Client: The target is maize chloroplastic riboflavin biosynthesis protein PYRD: PRLAAGALSGRCQAQAAGDLDDAHYMRRCVELARKAAGHTSPNPMVGCVIVRDGRVVGEGFHPKAGQPHAEVFALRDAGNLAENATAYVSLEPCNHYGRTPPCTEALINAKVKEVVVGMTDPNPIVASKGIEKLQGAGISVRVGVEEALCRKLNEAYIHRMLTGKAFATLRATLSMNGIITNQIGKGADQSGGYYSQLMKEYDGVIISSDLAKMSALPLSREAGTNQPLCIIIAQGESSRLHIPSLSQEHASRAIVLADSPVTVEPAGVEVAVFRQIDLESILQLLAQRGLCSVLVDFREAGESFASLLNDFQEDKLVQKVVVEVLPFWLASDGLSNLAFGGSQSFPLKNLELRDVNGSVLLEGYV

The starting nanobody is: EVQLVESGGGLVQPGRSLTLSCAASGFTFSEYSMGWYRQAPGKQRELVAAWNKGSTLYADSVKGRFTISRDNAKNSIYLQMNSLRPEDTALYYCTIKGYEIDSTGKHKGLDYWGQGTQVTVSS

Where do they meet?

Consultant: Mainly along target residues Pro68 to Glu83, with Thr100 and Ala106 nearby. The binder's CDR3 covers Pro68, Val72, Phe73 and Leu75, while its CDR1 and CDR2 meet Asp77 to Leu81. Numbering is sequential along each chain, rather than by an antibody scheme. All structures and binding effects here are predictions, so experiments might show something different.

Client: What happens with binder Lys53 to Asn plus Thr95 to His?

Consultant: This variant ranks worse than the start. Lys53 in CDR2 forms a salt bridge with target Asp77, and Thr95 in CDR3 hydrogen-bonds to target Asn80. With both replaced, the binder cannot be placed reliably, and neither edit can be blamed alone.

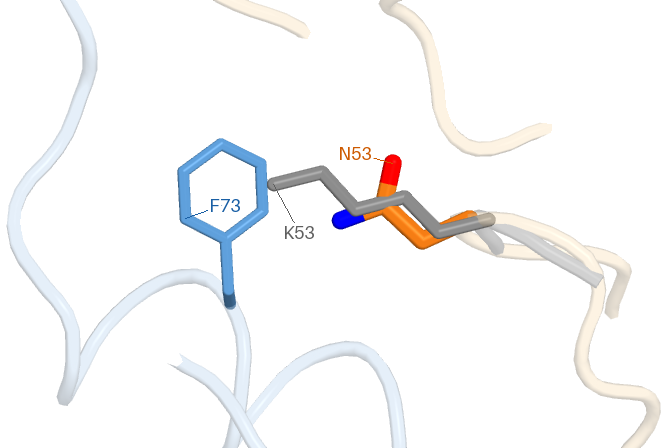
Lys53 to Asn near target Phe73, with the old binder overlaid on the new pose, the old side chain gray, the new orange and the target blue. The close-ups each come from a single predicted structure, whose polar contacts are dashed; the description keeps to bonds found in a majority of the models.

Client: And Thr95 to Gln with Gly105 to Val?

Consultant: The pair is expected to reduce affinity, so the start remains the running best. It replaces the threonine that bonds to target Asn80 and enlarges a CDR3 glycine that grazes target Gly66, Gln67, Pro68 and Thr100. Crowding is possible, but the new arrangement is uncertain.

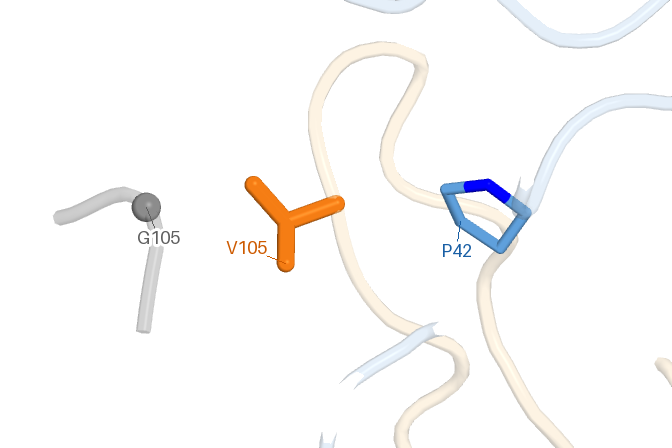
Gly105 to Val near target Pro42, with the old binder overlaid on the new pose.

Client: What about Thr95 to Ala with Gly109 to Trp?

Consultant: That ranks better, and both edits carry forward. Binder Gly109 has no steady contact, whereas tryptophan rests against Asn109 and Ala110 on a target helix. Ala95 gives up the hydrogen bond to target Asn80, and binder Tyr37 switches its own from target Glu83 to Asn80. The broad ring may outweigh packing lost at binder Ser33 and Asn52, though the credit cannot be divided between the edits.

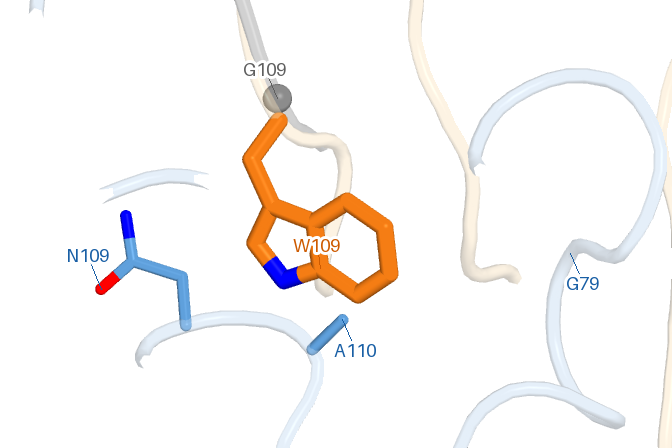
Gly109 to Trp with target Gly79, Asn109 and Ala110.

Client: How does Ile101 to Leu fare?

Consultant: It is predicted to be very harmful. In CDR3, Ile101 nestles among target Pro68, Val72, Phe73 and Arg76. Leucine is the same size and also hydrophobic, yet yields no dependable pose, suggesting that this patch is sensitive to where the side chain branches.

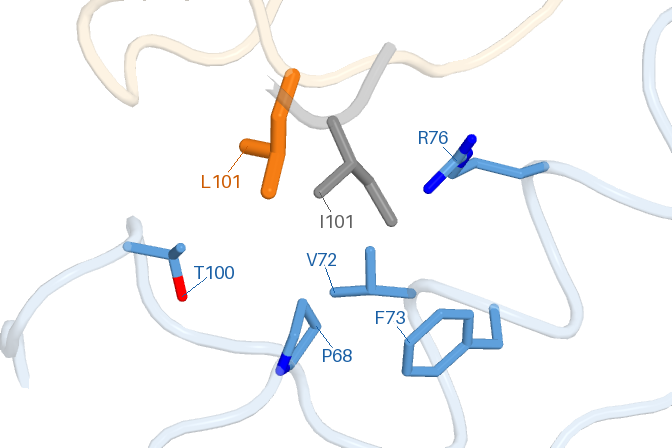
Ile101 to Leu with target Pro68, Val72, Phe73, Arg76 and Thr100.

Client: And Met34 to Arg with Ala95 to Thr?

Consultant: Together they rank far worse than the running best. Met34 in CDR1 and Ala95 both brush target Asn80, and their replacements' contacts are unclear. This methionine usually points into a nanobody's core, so a charge there might disturb the fold, but the threonine could also contribute.

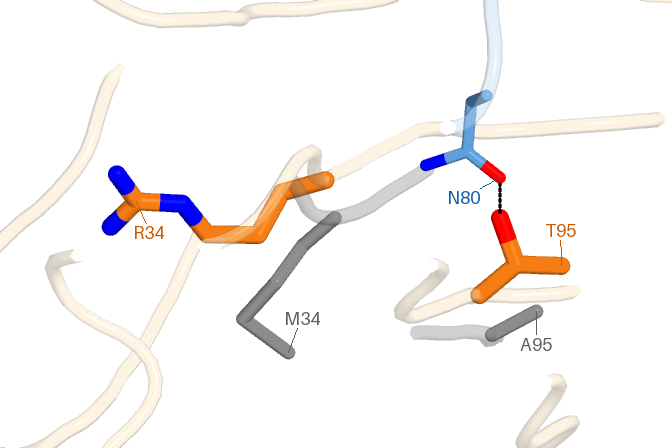
Ala95 to Thr and Met34 to Arg with target Asn80.

Client: What if Ala95 to Thr comes with Ile96 to Leu?

Consultant: Affinity is expected to fall sharply. Both original CDR3 residues lie at the edge of contact with target Asn80, and the variant has no trustworthy placement. Threonine's presence in both poor pairs hints that alanine suits this background, without isolating the effect.

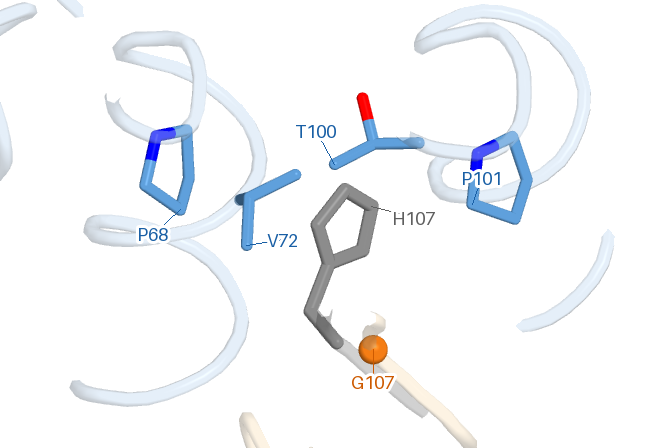
Ala95 to Thr and Ile96 to Leu with target Asn80.

Client: What does His107 to Gly do?

Consultant: It ranks worse. His107 in CDR3 lies against target Pro68, Val72 and Thr100. Glycine removes the ring and can loosen the loop, either of which might explain why the pose becomes uncertain.

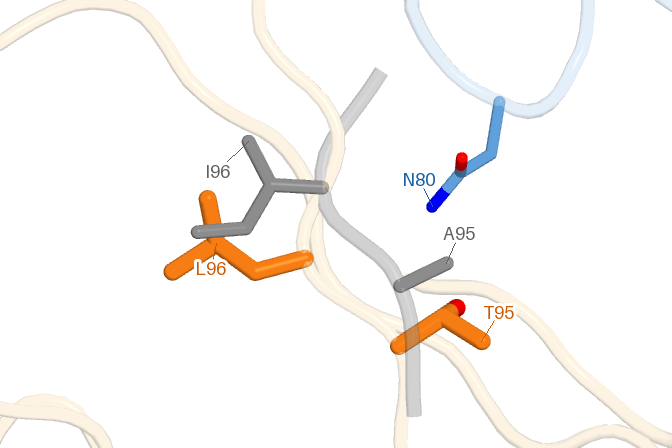
His107 to Gly with target Pro68, Val72, Thr100 and Pro101.

Client: And His107 to Phe?

Consultant: This edit is expected to enhance affinity greatly, and it joins the running best. Phenylalanine keeps the contacts with target Pro68, Val72 and Thr100 and adds Pro101. A nonpolar ring plausibly suits these prolines and valine better than polar histidine does. Elsewhere, binder Ser33 and Asn52 regain their packing against target Asn80 and Leu81, respectively, and binder Lys97 gains a hydrogen bond between its backbone and that of Asn80.

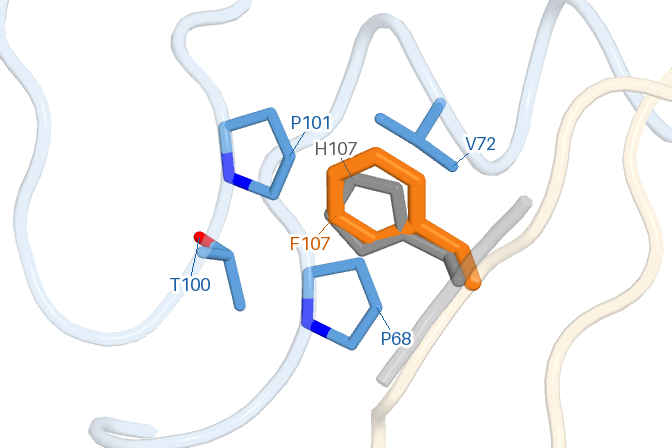
His107 to Phe with target Pro68, Val72, Thr100 and Pro101.

Client: What about Gly105 to Ile?

Consultant: The variant ranks far worse. Glycine only skims target Gln67, Pro68 and Thr100, and with isoleucine no convincing complex emerges. A side chain that branches next to the backbone may crowd the target or restrict the bend of CDR3.

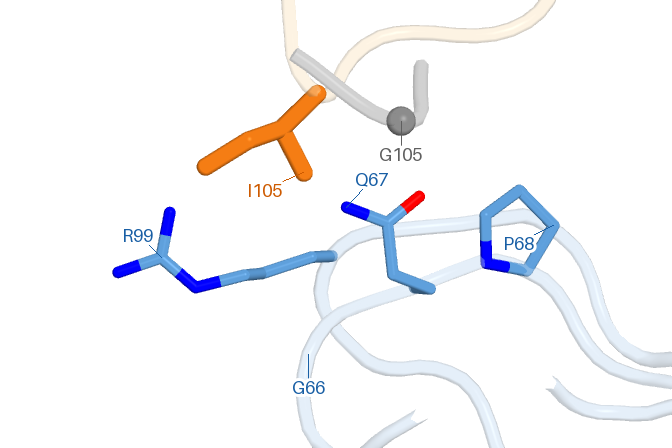
Gly105 to Ile with target Gly66, Gln67, Pro68 and Arg99.

Client: How does Trp109 to Phe compare?

Consultant: It is predicted to be strongly harmful. Tryptophan covers target Asn109 and Ala110, while the phenylalanine variant cannot be positioned with confidence. This single edit supports a role for Trp109 itself, perhaps because a smaller ring cannot span that stretch of helix.

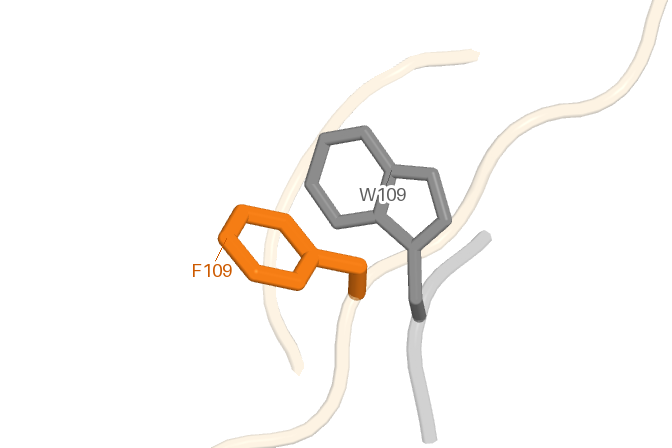
Trp109 to Phe, with the old binder overlaid on the new pose and no target residue close enough to draw.

Client: And Trp51 to Ile?

Consultant: That is predicted to be helpful, and it carries forward. Trp51 in CDR2 has no consistent target contact, and isoleucine only just reaches target Leu81. Binder Asn52 gains a hydrogen bond to the backbone of target Val57, and the backbone of binder Ala95 gains one to target Asn80, while binder Lys53 loses its salt bridge to Asp77. The benefit may be indirect, with the smaller residue letting CDR2 settle differently.

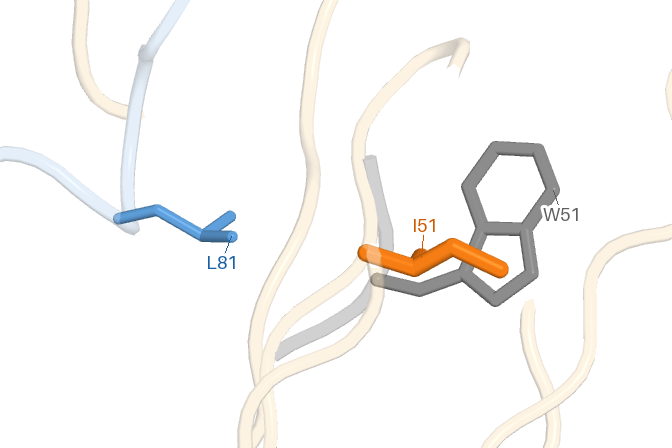
Trp51 to Ile with target Leu81.

Client: What happens with Gly105 to Asn?

Consultant: It is predicted to be harmless, ranking about level, so the running best keeps glycine. Asparagine sits more snugly against target Gln67 and Pro68, but binder Lys97 loses its salt bridge to target Glu83, and these changes may cancel. Since asparagine fits, the trouble with isoleucine, and possibly valine, seems to involve branching or hydrophobicity more than size.

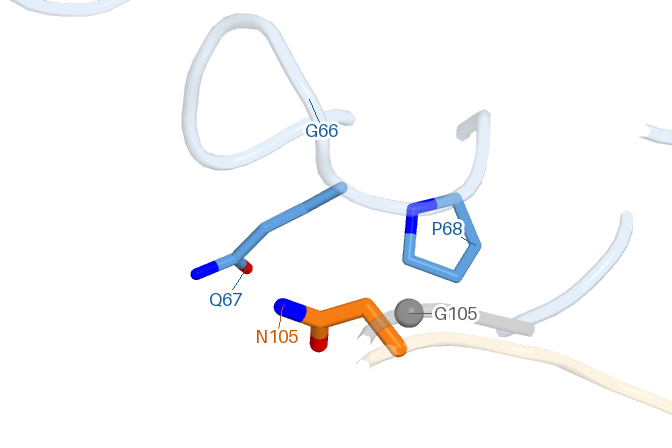
Gly105 to Asn with target Gly66, Gln67 and Pro68.

Client: And Lys97 to Ile with Phe107 to Leu?

Consultant: These edits are expected to reduce affinity substantially. Lys97 in CDR3 leans on target Asn80, bonds to it through the backbone and pairs with Glu83, although it also sits near the like charge of target Lys111. Phe107 covers target Pro68, Val72, Thr100 and Pro101. A charge and a ring disappear together, leaving no reliable structure and no way to apportion the loss.

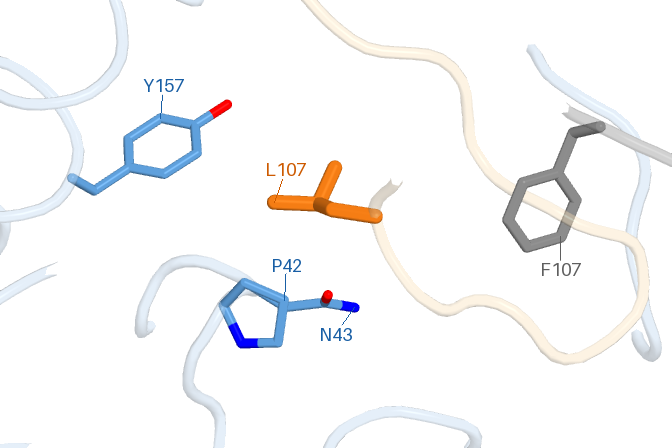
Phe107 to Leu near target Pro42, Asn43 and Tyr157, with the old binder overlaid on the new pose.

Client: What about Tyr99 to Val?

Consultant: It ranks worse than the running best. Tyr99 in CDR3 spans target Val72, Leu75, Arg76 and Ala106 and hydrogen-bonds to target Asn109. Valine retains only Leu75 and Arg76, probably for lack of reach. Other contacts shift, with binder Tyr32 meeting target Arg76 and binder Phe107 meeting target Ala106, but apparently not enough to compensate.

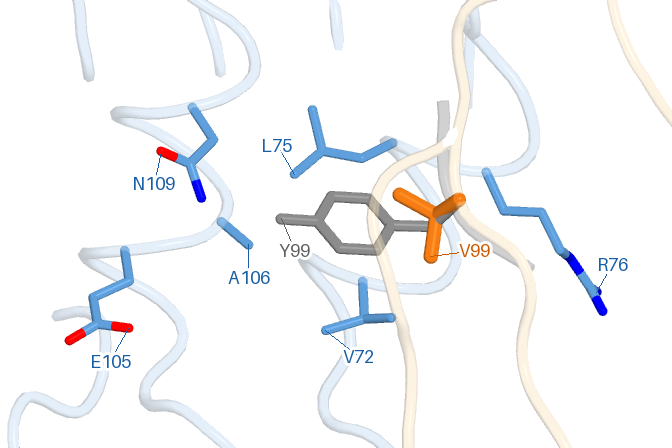
Tyr99 to Val with target Val72, Leu75, Arg76, Glu105, Ala106 and Asn109.

Client: Which design is best overall?

Consultant: The one combining Trp51 to Ile, Thr95 to Ala, His107 to Phe and Gly109 to Trp. It ranks far better than the start, and its interface is modelled with confidence: EVQLVESGGGLVQPGRSLTLSCAASGFTFSEYSMGWYRQAPGKQRELVAAINKGSTLYADSVKGRFTISRDNAKNSIYLQMNSLRPEDTALYYCAIKGYEIDSTGKFKWLDYWGQGTQVTVSS

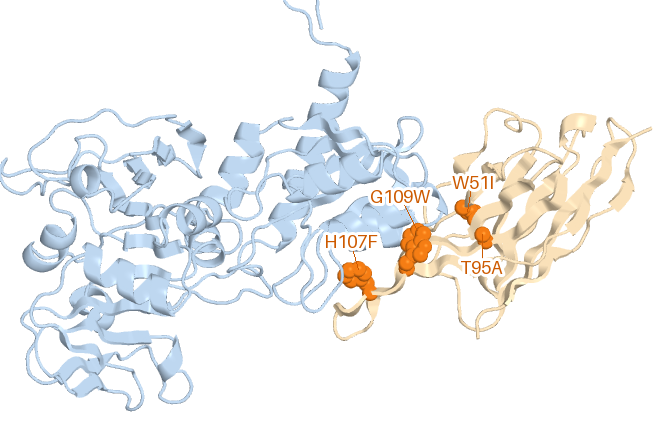
The final complex, with the target pale blue, the binder pale orange and side chains that differ from the start as orange spheres.

Client: So what does this target want from a binder?

Consultant: The predictions favor large, well-fitted CDR3 side chains: Tyr99 reaching between the target helices, Ile101 on the patch around target Val72 and Phe73, Phe107 against target Pro68 and Pro101, and Trp109 over target Asn109 and Ala110. Beside them, binder Ser33, Tyr37 and the backbones of Met34, Ala95 and Lys97 hydrogen-bond to target Asn80, while Lys97 offers a positive charge to target Glu83. Isoleucine is preferred to tryptophan at binder position 51, and alanine is the tentative choice at 95.

They argue against shrinking or removing the binder's rings at 99, 107 and 109, swapping Ile101 for leucine, or placing isoleucine at 105, where glycine or asparagine fits.